The target is the acid stress-induced BolA-like protein IbaG/YrbA from Permianibacter: MAISVEALQQRVQQAFPGDSVNATGDGYHFQLTVVSERFDGLRTVQRQQKVYAIVNDWIANGELHALTMKTLTPSEAAS

The starting antibody Fv, with heavy (HC) and light (LC) chains each numbered sequentially, is: VH: QVQLKESGPGLVAPSQSLSITCTVSGFSLTSSHIHWVRQPPGKGLEWLGVIYAGGNTAYNSALMSRVSISKDNSKSQVFLKMKSLQTDDTAMYYCARVKVVVGPGFIKKFYWGQGTSVTVSS VL: QAVVTQESALTTSPGETVTLTCRSSTGAAKALKYANWVQEKPDHLFTGLIGGASNRVPGVPARFSGSLIGDKAALTITGAQTEDEAIYFCALDIGGEWVFGGGTKLTVL

Co-folded model of the target and the binder:
């Protein structure tokens, strides 16, 4: 029933091709960092909503219980 | 306005089964998880299980052979069933909505029903 | 099975700041980052206060705050009021199962 870190990493990476994606976790609680130019001009909540939309089915099915995320532009990540 | 109301039998004989219905309003069961929790008299809270928005369930491992949760999304109802009740199953039984909120972290917020009393006695 | 530990009782006075704590015996530190705090008032009136360790449920007064302090989740009431006299439960998601602490009885005198 729980997802793996590898599954999370792969799905988010597919949605952010060419971008830096790093996932860690214990099978229920996960940490995710996404660095993408697609976040430029978006408020933090909007960025988070884009990422949540990618994994919403896992949230609805109880396979993803908690997700902490950093959603950065490349400029923000270089600072 | 989010509301949850539990309705149960009140009194159950030992070895019999319990059925409790949680009727919800102000939100859709397809967008929230519903948890069941009980509180024995003078004691703390014990989690019984959850039915997720998508319909999957998970249970307290100590109780999972006796507990079943199901729902009817169109009727806005969630059902708790327990079998083989004993006197130590006497408790207040609650359903609670857990909303997952997008934010700086994954946030779970509980919205509680008023509870229904179940006494297991011969 | 995991045990979630809280103070059994605390006493404070109106206007004072009080902090309640929550920890797990299994070292499930990541679960503390998502701790939930629930208030029980007479007569079995349960109200969610905090989710995700620090995020207030809508309608919860600003005097309630959640944080992490060392290896514990903490609920702080800044400027306690007599109406805050209640039992406070911590809930953690440990391995897909929710585990409640024993509850802290807060007395406000």

All structures, and all effects on binding, are computed rather than measured.

## Trial 1

The first trial combines HC V102I + HC F106V + LC G96V. HC Val102 rests against target Gln48, Gln49 and Tyr52, HC Phe106 against target Tyr52, Ile59 and His65 through Leu67, and LC Gly96 grazes target Tyr28 and His65. In this variant, predicted recognition is poorer than in the starting design, which remains the current lead. No reliable pose emerges. Valine may be too short to replace the ring, although no change is isolated.

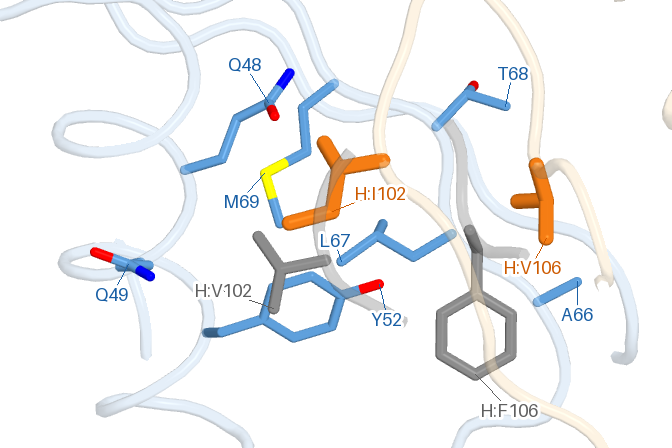
HC F106V and HC V102I near target Gln48, Tyr52 and Leu67, with old side chains gray, new ones orange and target residues blue. Throughout, dashed lines are the polar contacts of just the one model drawn; the text counts only contacts that most of the models share.

## Trial 2

Next comes HC G54E + HC F106I + LC G95V. HC Gly54 and HC Phe106 make backbone hydrogen bonds with target Ala60 and Leu67 respectively, while LC Gly95 brushes target Tyr28. Of the two designs, the better predicted binder is the current lead. The variant cannot be placed with confidence. A branched residue at HC 106 may fit badly, or either glycine may be needed.

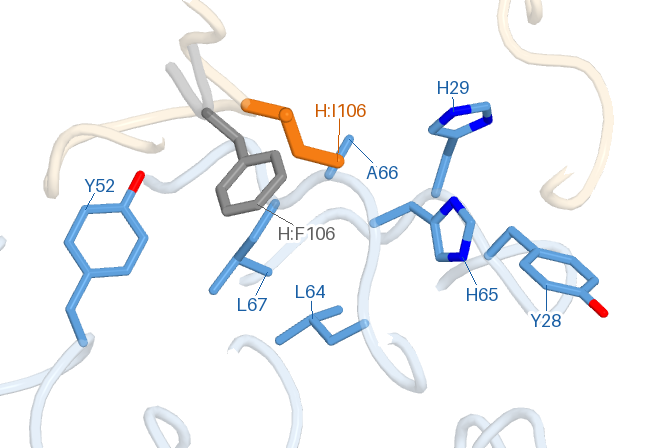
HC F106I, laid onto the earlier pose, near target Tyr52, His65 and Leu67.

## Trial 3

HC F106M alone replaces the ring lying between the target's helix (Tyr52, Ile59) and strand (Ala66, Leu67). In a word, the prediction is better, and the variant becomes the current lead. Methionine keeps the old contacts, reaches target Leu64 and adds a hydrogen bond from its backbone to target Tyr52. LC Tyr34 also gains contact with target Thr68. A flexible, unbranched chain probably follows this largely hydrophobic surface more closely than a rigid ring.

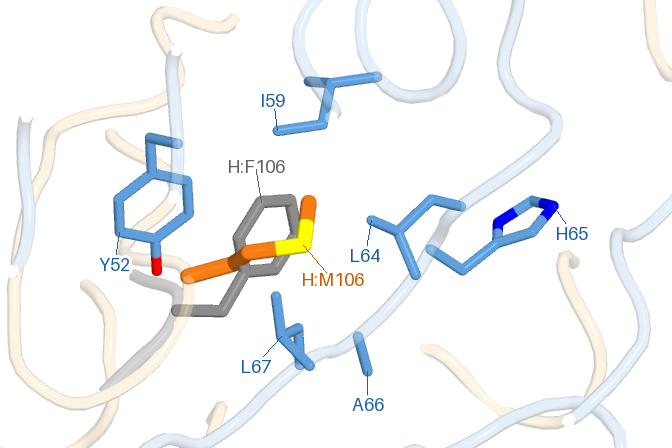
HC F106M among target Tyr52, Ile59, Leu64 and Leu67.

## Trial 4

HC V102D puts a charge where valine meets target Gln48, Gln49 and Tyr52. If we introduce it, we see much looser predicted binding, so valine stays. No dependable pose remains, plausibly because a carboxylate here must shed water without a positive partner to compensate.

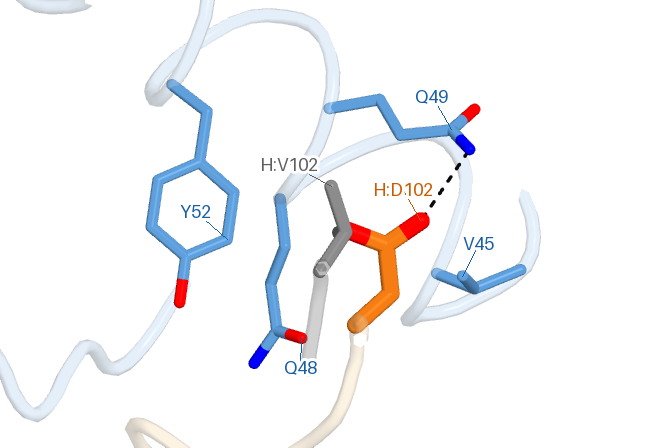
HC V102D beside target Gln48, Gln49 and Tyr52.

## Trial 5

HC M106W replaces the methionine nestled among target Tyr52, Ile59 and Leu64 through Leu67. Modelled recognition is poorer than in the current lead, and methionine is retained. The variant has no well-defined pose, suggesting that a site which accepts phenylalanine has too little room for an indole.

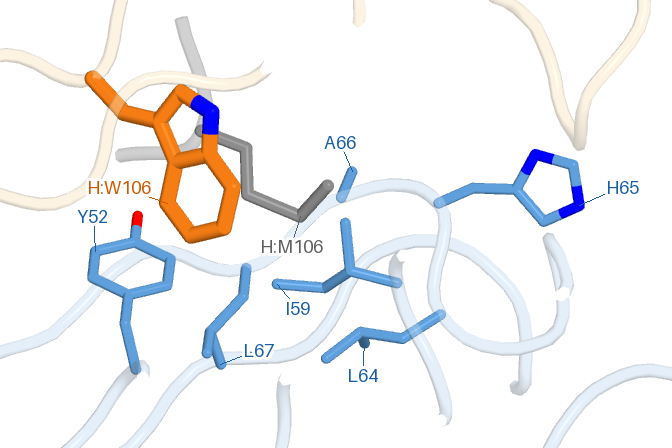
HC M106W, laid onto the earlier pose, among target Tyr52, Ile59 and Leu67.

## Trial 6

This trial makes HC V102I + LC Y34F + LC V57I. HC Val102 lies on the target helix, LC Tyr34 touches target His29, Ala66 and Thr68, and LC Val57 has no lasting contact. Of the two designs, the better predicted binder is the variant, which becomes the current lead. HC Ile102 keeps valine's partners, LC Phe34 keeps target His29 and Ala66, and LC Ile57 stays unengaged. Fuller hydrophobic packing may help, but the credit cannot be divided.

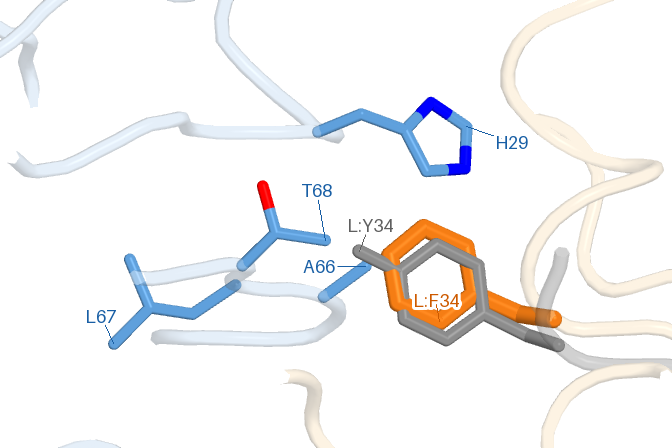
LC Y34F beside target His29, Ala66 and Thr68.

## Trial 7

HC G105A adds a methyl group to a glycine whose backbone hydrogen-bonds to target Tyr52. The predicted effect is, in a word, neutral, and the change is not kept. Alanine only skims target Leu67 and Thr68, while HC Met106 loses target Leu64 and LC Lys30 loses a salt bridge to target Asp26. The contacts do not explain why these losses cost so little.

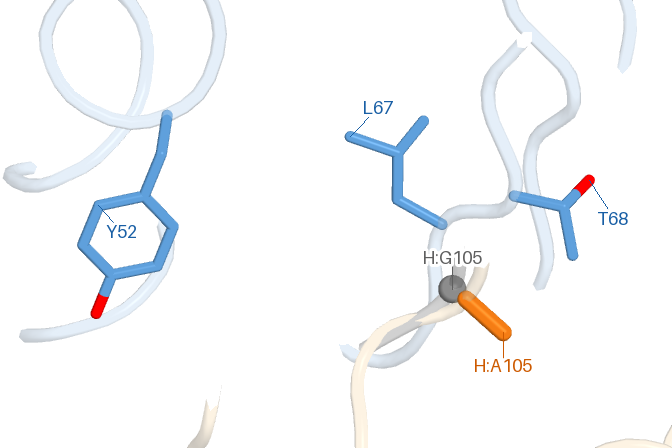
HC G105A near target Tyr52, Leu67 and Thr68.

## Trial 8

HC M106L + HC K108S + LC F34Y alters the methionine between helix and strand, a lysine bonded to the backbone of target His65, and the ring on target His29 and Ala66. Introducing these changes gives much looser computed binding, so the current lead stands. The pose is uncertain. Leucine's branching or the removal of the lysine could be responsible.

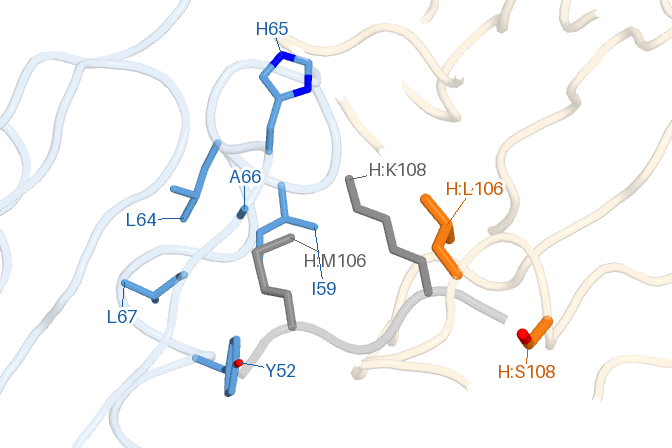
HC M106L and HC K108S, laid onto the earlier pose, near target Tyr52, His65 and Leu67.

## Trial 9

HC A53R lengthens a residue that touches target Ala60 and shares a backbone hydrogen bond with it. Predicted recognition is improved over the current lead, and arginine is carried forward. It still touches target Ala60 but now hydrogen-bonds to target Asn56, and HC Asn56 settles against target Asn61. These gains apparently outweigh the loss of the LC Lys30 salt bridge and of contacts from HC His33 and HC Val100 to target Ile59.

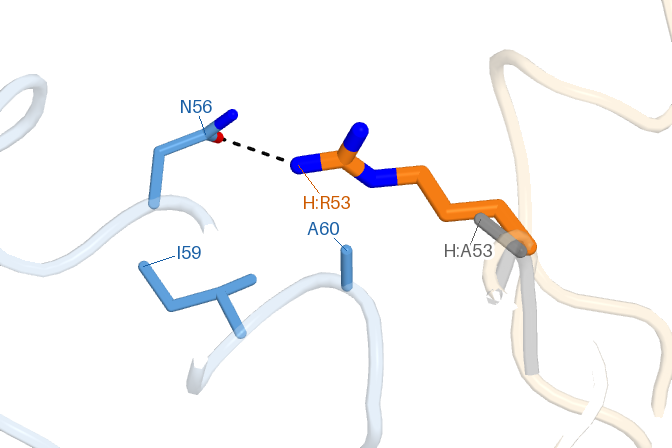
HC A53R beside target Asn56, Ile59 and Ala60.

## Trial 10

The changes are HC Y52E + HC G105Q + LC F34I. HC Tyr52 covers target Asn61 and Gly62, HC Gly105 grazes target Leu67 and Thr68, and LC Phe34 now meets target His29, Ala66 and Thr68. Of the two designs, the current lead is by far the better predicted binder. Both HC replacements keep the same neighbours, but LC Ile34 retains only target Ala66. Removing two aromatic faces may be the cost, even though HC Val100 and LC Lys30 regain their contacts.

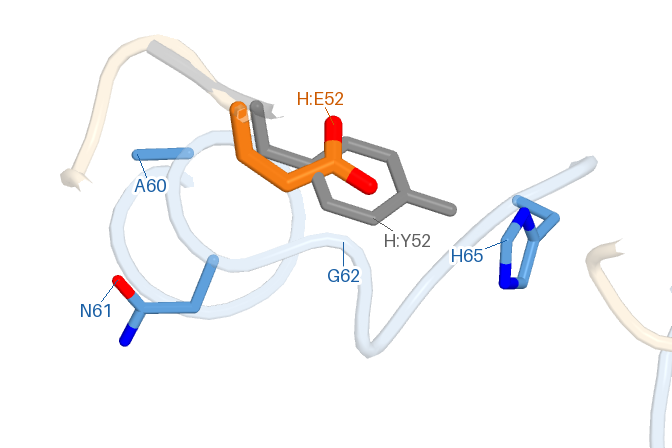
HC Y52E near target Asn61, Gly62 and His65.

## Trial 11

HC P104D replaces a proline whose backbone pairs with that of target Met69. The prediction is best summed up as neutral, and proline stays. Aspartate preserves the pairing and adds a hydrogen bond to target Gln48, a gain perhaps offset by desolvation or a more flexible loop.

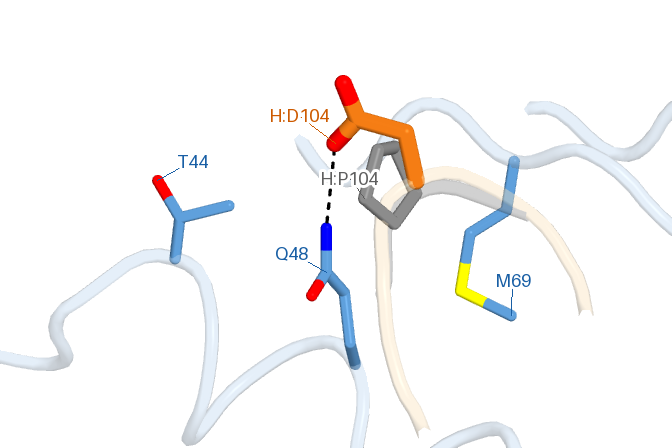
HC P104D near target Gln48 and Met69.

## Trial 12

HC G103D gives a side chain to a glycine in faint contact with target Gln48 and Met69. With this change we see looser modelled binding, so glycine remains. Aspartate only brushes target Gln48, and although HC Lys108 gains packing against target His65, HC Pro104 loses its backbone bond to target Met69. Glycine may permit the loop shape that this bond requires.

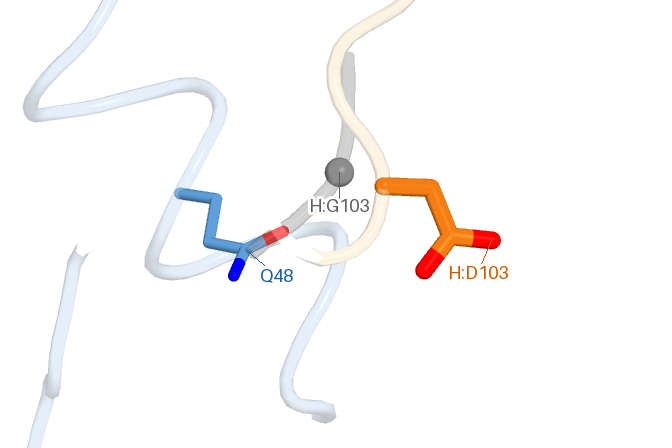
HC G103D beside target Gln48.

## Trial 13

This trial makes HC G105Y + LC D93E + LC G96K. HC Gly105 skims target Leu67 and Thr68, the LC Asp93 backbone bonds to target His29, and LC Gly96 grazes target Tyr28 and His65. In the variant, predicted recognition is improved, making it the current lead. HC Tyr105 lies on target Thr68, which LC Phe34 releases. LC Glu93 hydrogen-bonds to target His65, LC Lys96 leans on the same histidine, and the LC Lys30 salt bridge returns. The longer side chains probably close gaps, though none is tested alone.

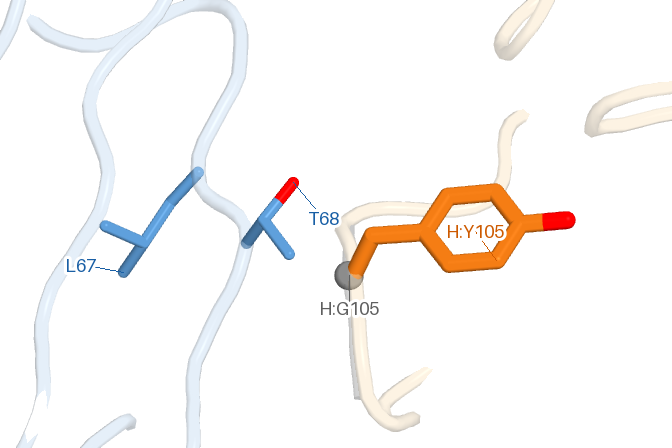
HC G105Y beside target Leu67 and Thr68.

## Trial 14

HC K109F replaces a CDR-H3 lysine with no persistent target contact. Of the two designs, the variant is expected to bind better, and it becomes the current lead. Phenylalanine makes no persistent contact either, so the contacts do not explain the gain.

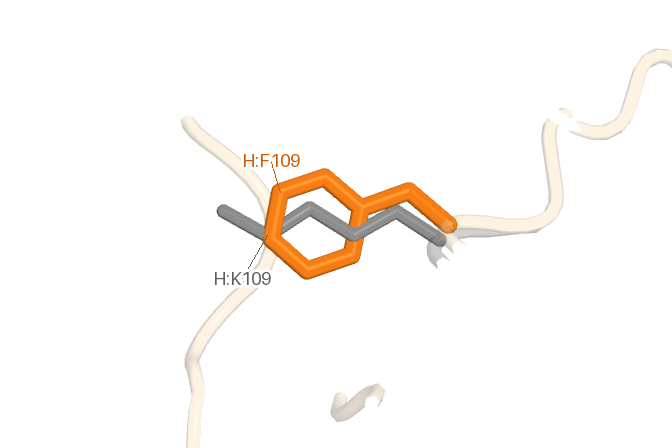
HC K109F, with no target residue close enough to draw.

## Trial 15

HC R53A + HC Y105G + HC M106F restores three starting residues. The arginine bonds to target Asn56, the tyrosine covers target Thr68, and the methionine spans helix and strand. In short, the prediction is far worse, and the current lead is kept. HC Ala53 trades the bond to target Asn56 for a backbone bond with target Ala60. HC Gly105 and LC Lys33 lose their hold on target Thr68, although LC Phe34 regains it. HC Phe106 has methionine's neighbours but lacks its hydrogen bond to target Tyr52. These losses probably accumulate.

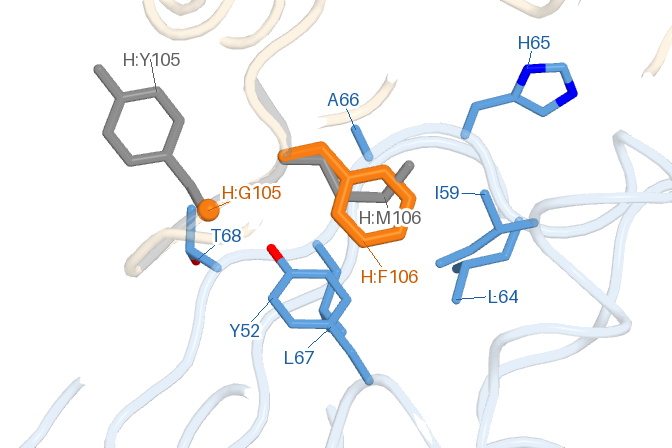
HC M106F and HC Y105G near target Tyr52, Leu67 and Thr68.

## The resulting design

The best design is that of trial 14, predicted to bind far better than the start: VH: QVQLKESGPGLVAPSQSLSITCTVSGFSLTSSHIHWVRQPPGKGLEWLGVIYRGGNTAYNSALMSRVSISKDNSKSQVFLKMKSLQTDDTAMYYCARVKVVIGPYMIKFFYWGQGTSVTVSS VL: QAVVTQESALTTSPGETVTLTCRSSTGAAKALKFANWVQEKPDHLFTGLIGGASNRIPGVPARFSGSLIGDKAALTITGAQTEDEAIYFCALEIGKEWVFGGGTKLTVL

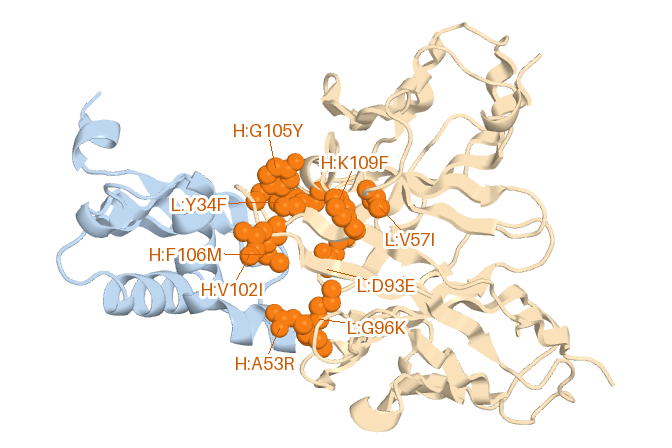
The final complex, with the target pale blue, the binder pale orange and side chains that differ from the start as orange spheres.

The predictions favor a CDR-H3 that lays hydrophobic side chains across the target's helix and strand while pairing its backbone with target Leu67 and Met69. Flexible methionine suits HC 106, valine or isoleucine HC 102, and glycine HC 103. Single changes also support arginine at HC 53, reaching target Asn56, and phenylalanine at HC 109. Combined changes lend weaker support to aromatic rings at HC 52, HC 105 and LC 34, and to HC Lys108, LC Glu93 and LC Lys96 around target His65. The predictions disfavor aspartate at HC 102 or HC 103 and tryptophan at HC 106, where branched side chains also fare poorly, though only tested alongside other changes.